# Side-chain replacements in a minibinder for a DUF2017 family protein

The target is a DUF2017 family protein from Microbacteriaceae.

Target sequence: MNLTTERLIKLRADAQLERDTFLEHRVRMGEDPSVAYDLVPQVDELVVLTLRDEMLEERGQLAEYELARLAASSGSADADVHRANADRVEFELLREIAESVPELTVAVWRSADRLDL

Starting binder: MESLYRRLRFFSREDKRLFLEFARKNGVSEEEAAELFFRLFGRYGRFFPPSERISGMLDFLFFYLERR

Every structure and every effect on binding described here is a computed prediction, and none has been measured.

## The binder's third helix

Are R46H and F47I together favourable or unfavourable for binding? Favourable, by prediction, and this variant becomes the running best. The binder's Arg46 lies against target Arg114, putting like charges together, whereas His46 rests on target Pro41 and plausibly relieves the repulsion. The smaller Ile47 keeps Phe47's packing on target Phe22 and Leu39, trades Pro41 for Val40, and loses a backbone hydrogen bond to Arg26. Nearby, binder Arg43 gives up a salt bridge to target Asp53 and settles against Leu46. Either replacement could account for the gain.

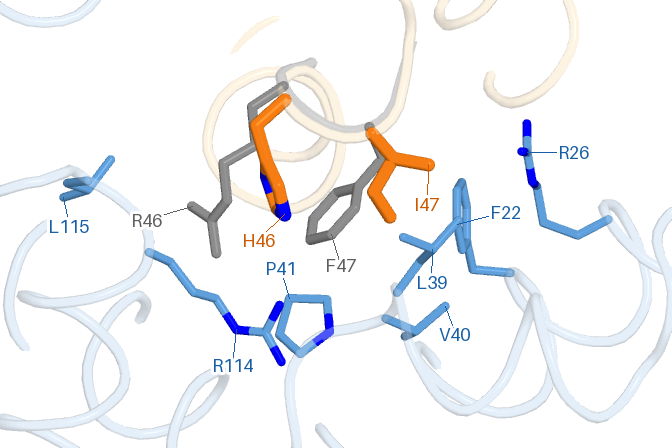
R46H and F47I near target Phe22, Pro41 and Arg114, with old side chains gray, new ones orange and target residues blue. Only one of the repeated predictions is pictured each time, with dashes for its possible hydrogen bonds; only those that persist from model to model count as bonds in the text.

How do R43Q and R53Q rate as changes to binding? Neutral, most likely, so the running best stays. Binder Gln43 loses arginine's salt bridge to target Glu18 but still packs on Leu46 and Leu49 and hydrogen-bonds to Thr50. Binder Gln53 sits more fully against target Ser73, which Arg53 only grazes. The salt bridge seems dispensable, unless other changes make up for it.

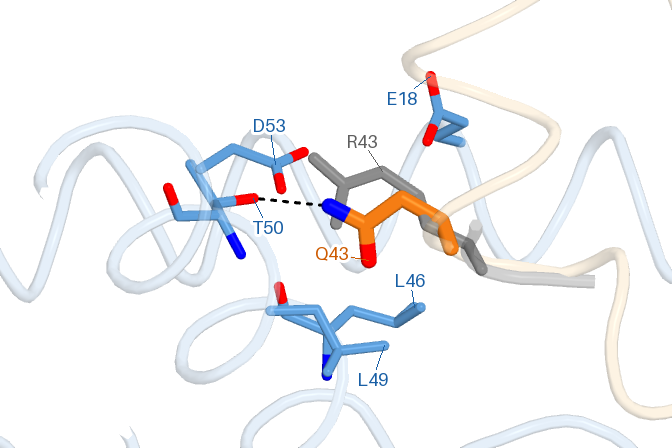
R43Q among target Glu18, Leu46, Leu49 and Thr50.

## Around the target's helical leucines

If you tried F10Y with R43L, what would you anticipate? A predicted improvement in binding, and both replacements join the running best. Binder Tyr10 keeps phenylalanine's contacts with target Leu70, Ala71 and Ser74 and also reaches Leu67. Binder Leu43 gives up arginine's polar bonds but stays on target Leu46 and Leu49, where a nonpolar side chain is a natural match. Binder His46 also gains packing on target Arg114 and Leu115. Better hydrophobic packing is a reasonable explanation, though the credit cannot be divided.

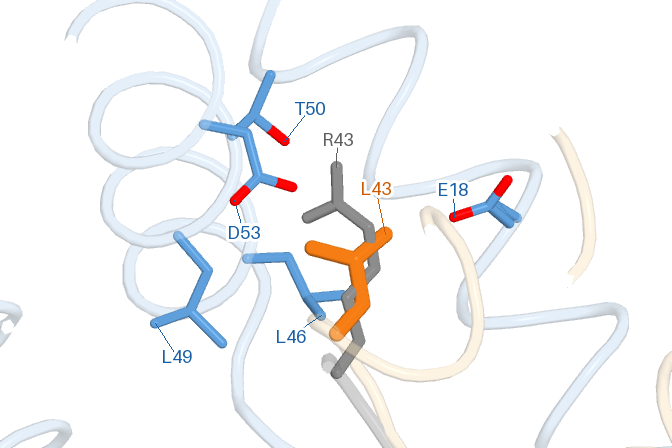
R43L beside target Leu46 and Leu49, with Glu18, Thr50 and Asp53 also drawn.

Following F38K and F41M, how does the binder compare with the running best? It is predicted to bind far worse, and the pair is dropped. In the running best, binder Phe38 packs on target Glu66 and Leu70, and Phe41 on Arg69 and Leu70. The variant has no reliable docked arrangement, so its contacts are unknown. Trading both rings for flexible chains, one of them charged, probably strips Leu70 of much of its cover.

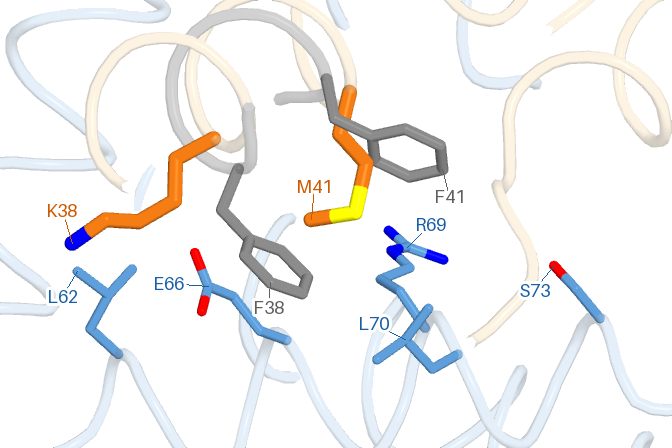
F38K and F41M near target Glu66, Arg69 and Leu70.

Would you expect Y10W with R39G to destabilise the complex? Yes, it is likely destabilised, and neither replacement is kept. Binder Trp10 still lies on target Leu70, Ala71 and Ser74 but misses Leu67, despite its larger ring. Binder Gly39 cannot make Arg39's salt bridge to target Glu18, and binder Tyr64 loses its hydrogen bond and packing there too. Glycine also tends to loosen a helix, so there are several possible causes.

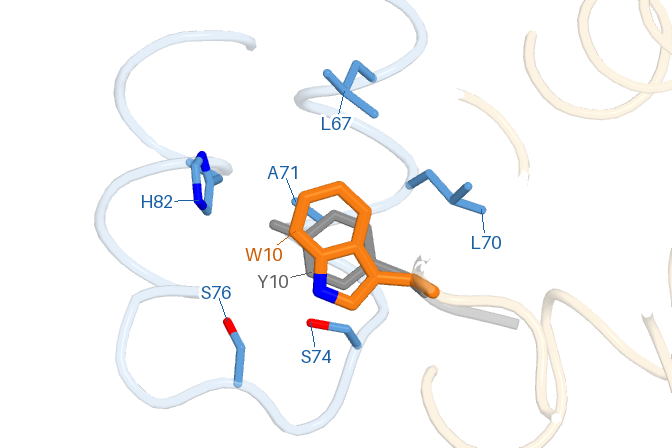
Y10W beside target Leu67, Leu70, Ala71 and Ser74.

## Target Arg26, Phe22 and their surroundings

Do L8I and G56E favour or disfavour binding? They are predicted to favour it, and both pass into the running best. Neither original residue has a steady contact with the target. Binder Ile8 merely brushes target Leu70, while Glu56 forms a salt bridge with target Arg26. Binder Phe48 now packs on Arg26 as well and Arg9 meets target Leu67, although Ile47 leaves target Val40. The new charge pair is an appealing explanation, as is removing a glycine from a helix, but G56E is never tried alone.

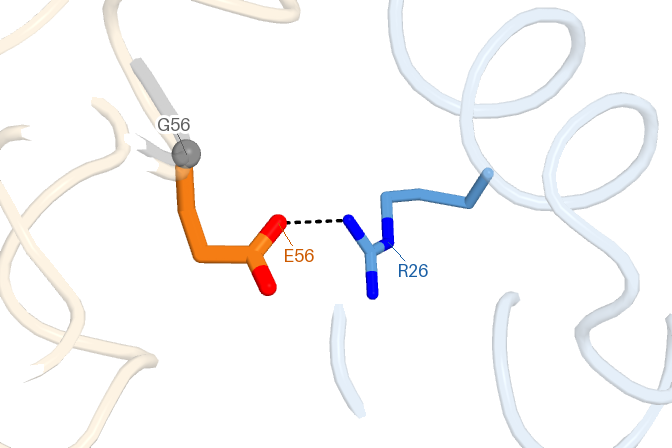
G56E next to target Arg26.

How would you rate F11P with Y44S? Very harmful to binding, most likely, so the running best is unchanged. Binder Phe11 packs on target Leu70 from a loop, and Tyr44 spans target Glu18, Phe22, Pro41 and Leu46. The variant cannot be placed on the target with confidence. Serine is too short to fill tyrosine's space, and proline both removes a ring and constrains the loop, so either could be responsible.

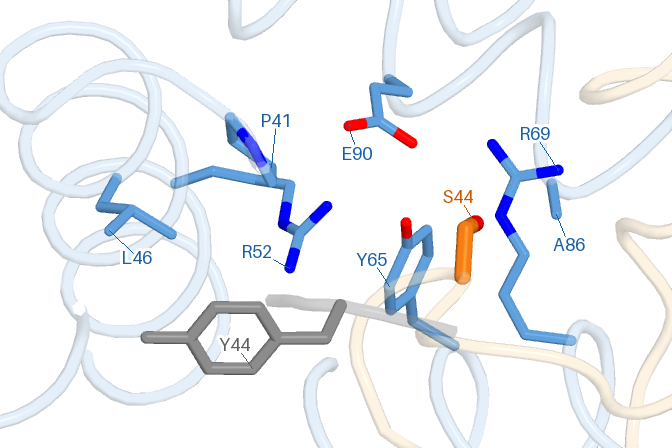
Y44S laid onto the earlier design's pose, with target residues including Pro41, Leu46 and Arg52.

## From target Glu18 to Leu70

What outcome would you anticipate from R39L and F41A? A steep predicted decline in binding, and the pair is set aside. No dependable model of the complex emerges. Leucine cannot replace binder Arg39's salt bridge to target Glu18, and alanine offers little of Phe41's surface to target Arg69 and Leu70. The earlier variant lacking Arg39 still docks, which suggests that losing Phe41 matters more.

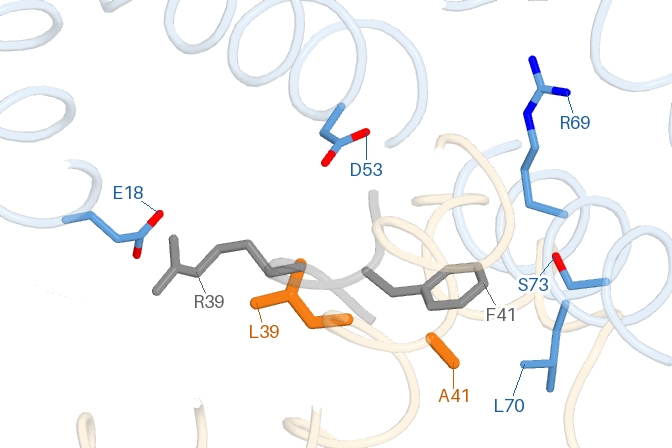
R39L and F41A laid onto the earlier design's pose, near target Glu18, Arg69 and Leu70.

With L43I and F48Y, how does binding compare with the running best? It is predicted to be far worse, and neither replacement goes forward. Binder Ile43 keeps target Leu49 but loses Leu46, perhaps because it branches closer to the backbone than leucine does. Binder Tyr48 keeps phenylalanine's packing on target Phe22 and Arg26 and adds a hydrogen bond to Arg26. Elsewhere, binder Arg9, Leu40 and His46 lose touch with target Leu67, Glu18 and Leu115, respectively. These modest shifts do not fully explain so large a drop.

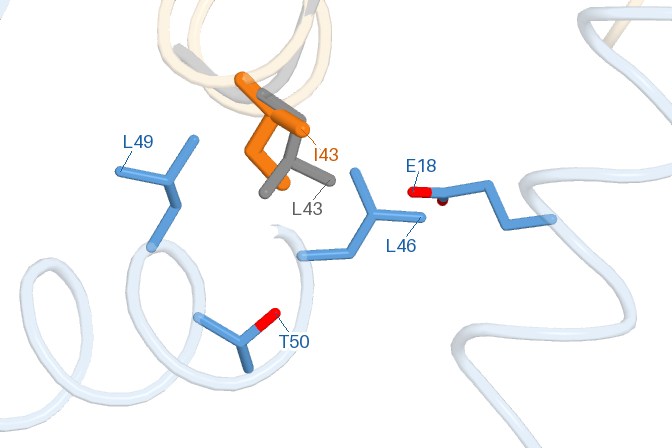
L43I among target Glu18, Leu46, Leu49 and Thr50.

## The binder's aromatic side chains

Should F11Y with F60I destabilise the complex? Yes, severely according to the prediction, and the running best stands. Binder Phe60 lies across target Thr21, Phe22 and His25, where a flat ring suits the aromatic neighbours. Isoleucine is nonpolar but may be too compact to cover them. Tyrosine adds a hydroxyl to the binder ring that meets target Leu70. With no trustworthy placement for the variant, neither effect can be confirmed.

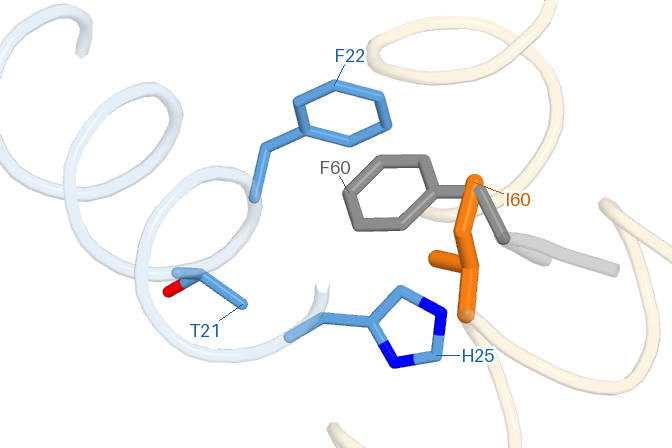
F60I beside target Thr21, Phe22 and His25.

Are R6K and Y44D favourable or unfavourable? Strongly unfavourable for predicted binding, so they are discarded. The variant finds no convincing position on the target. Binder Arg6 hardly reaches target Leu67, and lysine preserves its charge. Suspicion therefore falls on binder Asp44, which removes the ring from target Phe22, Pro41 and Leu46 and would bring a negative charge near Glu18.

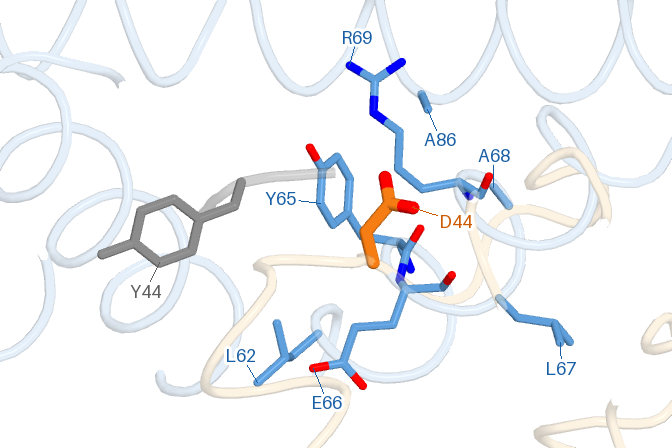
Y44D laid onto the earlier design's pose, with target residues including Tyr65, Glu66 and Arg69.

How do F41Y and F60K rate? Very harmful to binding, most likely, and neither is retained. The docking is too uncertain to show new contacts. Lysine would put a charged, flexible chain where binder Phe60 covers target Thr21, Phe22 and His25. Binder Tyr41 keeps a ring for target Arg69 and Leu70 and looks the milder change, but this round cannot show that it is tolerated.

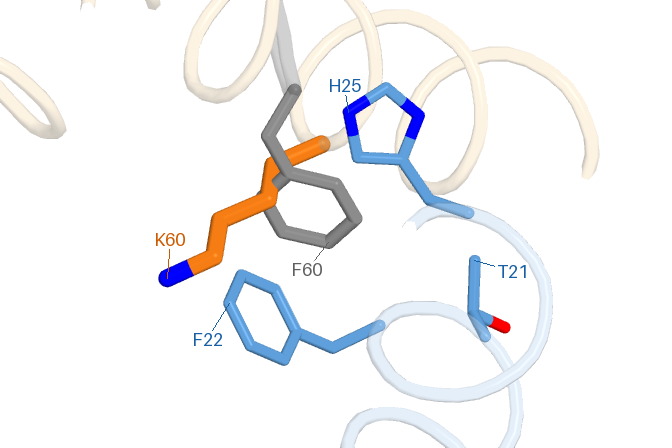
F60K laid onto the earlier design's pose, beside target Thr21, Phe22 and His25.

If you tried Y44R with D59W, what would you expect? A large fall in predicted binding, leaving the running best as it is. Again the complex has no well-defined arrangement. Binder Asp59 only skims target His25 and Met29, so little direct contact is at stake, although tryptophan could crowd that spot. Arginine at binder position 44 might in principle pair with target Glu18, but it seems a poor substitute for a ring against Phe22, Pro41 and Leu46.

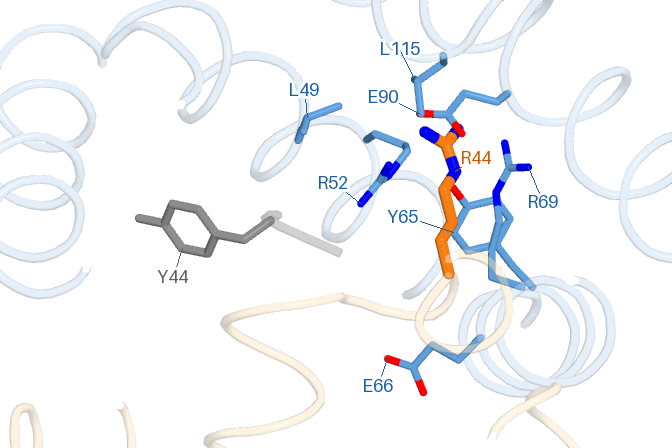
Y44R laid onto the earlier design's pose, with target residues including Leu49, Arg52 and Glu66.

Following F37V and F41K, how does the binder compare? It is predicted to bind far worse than the running best, and the pair is rejected. Its position on the target is unresolved. Binder Phe37 has only a glancing contact with target Leu70, though it may support the binder's own fold. Binder Lys41 would take a ring off Leu70 and put a positive charge beside target Arg69.

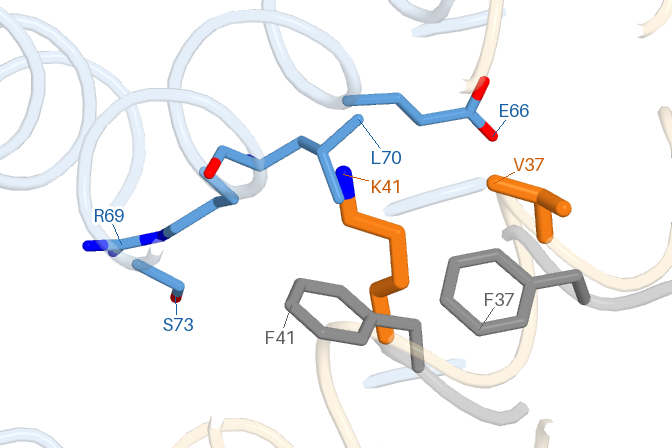
F37V and F41K laid onto the earlier design's pose, near target Glu66, Arg69, Leu70 and Ser73.

## The binder's third and fourth helices

Would L43P with F60P destabilise the complex? Yes, it is likely to be greatly destabilised, and neither proline is adopted. No credible binding arrangement is found. The replacements remove binder Leu43 from target Leu46 and Leu49, and binder Phe60 from target Thr21, Phe22 and His25. Both positions lie in helices, where proline cannot donate the usual backbone hydrogen bond, so the fold may suffer too.

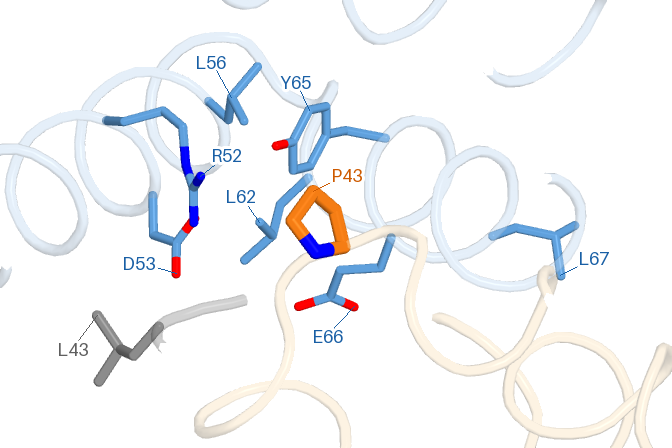
L43P laid onto the earlier design's pose, with target residues including Arg52, Asp53 and Leu56.

Are L43F and R53P favourable or unfavourable for binding? Strongly unfavourable, by prediction, and the running best is kept. The variant's contacts cannot be modelled reliably. Phenylalanine may be too bulky where binder Leu43 meets target Leu46 and Leu49. Proline replaces binder Arg53, which packs on target Ser73, and could distort the fourth helix. Glutamine appears tolerated at 53, so the arginine itself is probably not essential.

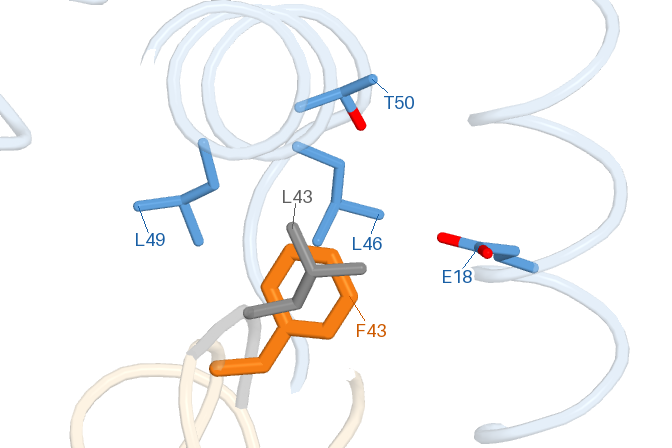
L43F among target Glu18, Leu46, Leu49 and Thr50.

## What this target wants from a binder

The best design overall comes from the sixth round and carries L8I, F10Y, R43L, R46H, F47I and G56E. It is predicted to bind far better than the starting binder, with a confidently modelled interface.

Final binder: MESLYRRIRYFSREDKRLFLEFARKNGVSEEEAAELFFRLFGLYGHIFPPSERISEMLDFLFFYLERR

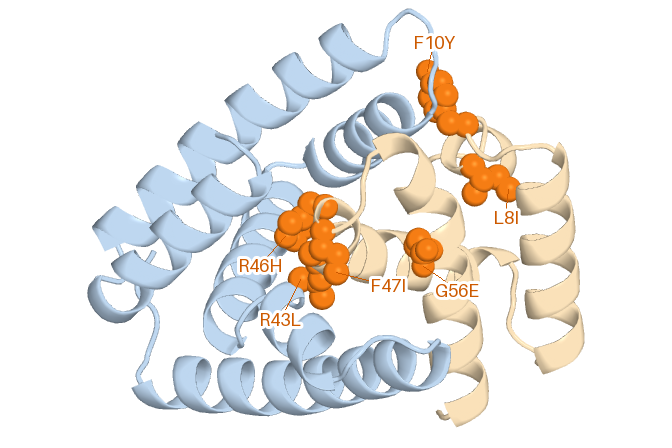
The whole final complex, with the target pale blue, the binder pale orange and side chains that differ from the start as orange spheres.

The predictions favour aromatic cover on two target patches. Binder Tyr10, Phe11, Phe38 and Phe41 gather around target Leu70. Binder Tyr44, Phe48 and Phe60, joined by Ile47, surround target Phe22, with Phe63 alongside on Thr21 and His25. Every variant that replaces Phe41, Tyr44 or Phe60 is predicted to bind far worse, which argues for keeping them, although each also carries a second replacement.

Against target Leu46 and Leu49, the predictions favour leucine at binder position 43. Arginine and glutamine also fit, while variants with isoleucine, phenylalanine or proline fare badly. The favoured design pairs opposite charges too: binder Arg7, Arg39, Glu56 and Arg67 meet target Glu66, Glu18, Arg26 and Glu24, respectively. Facing target Arg114, it has histidine in place of arginine at binder position 46.

The predictions discourage small or charged side chains in place of the central rings, and proline within the helices. They also caution against assuming that a larger ring or an added hydrogen bond is enough to improve a design.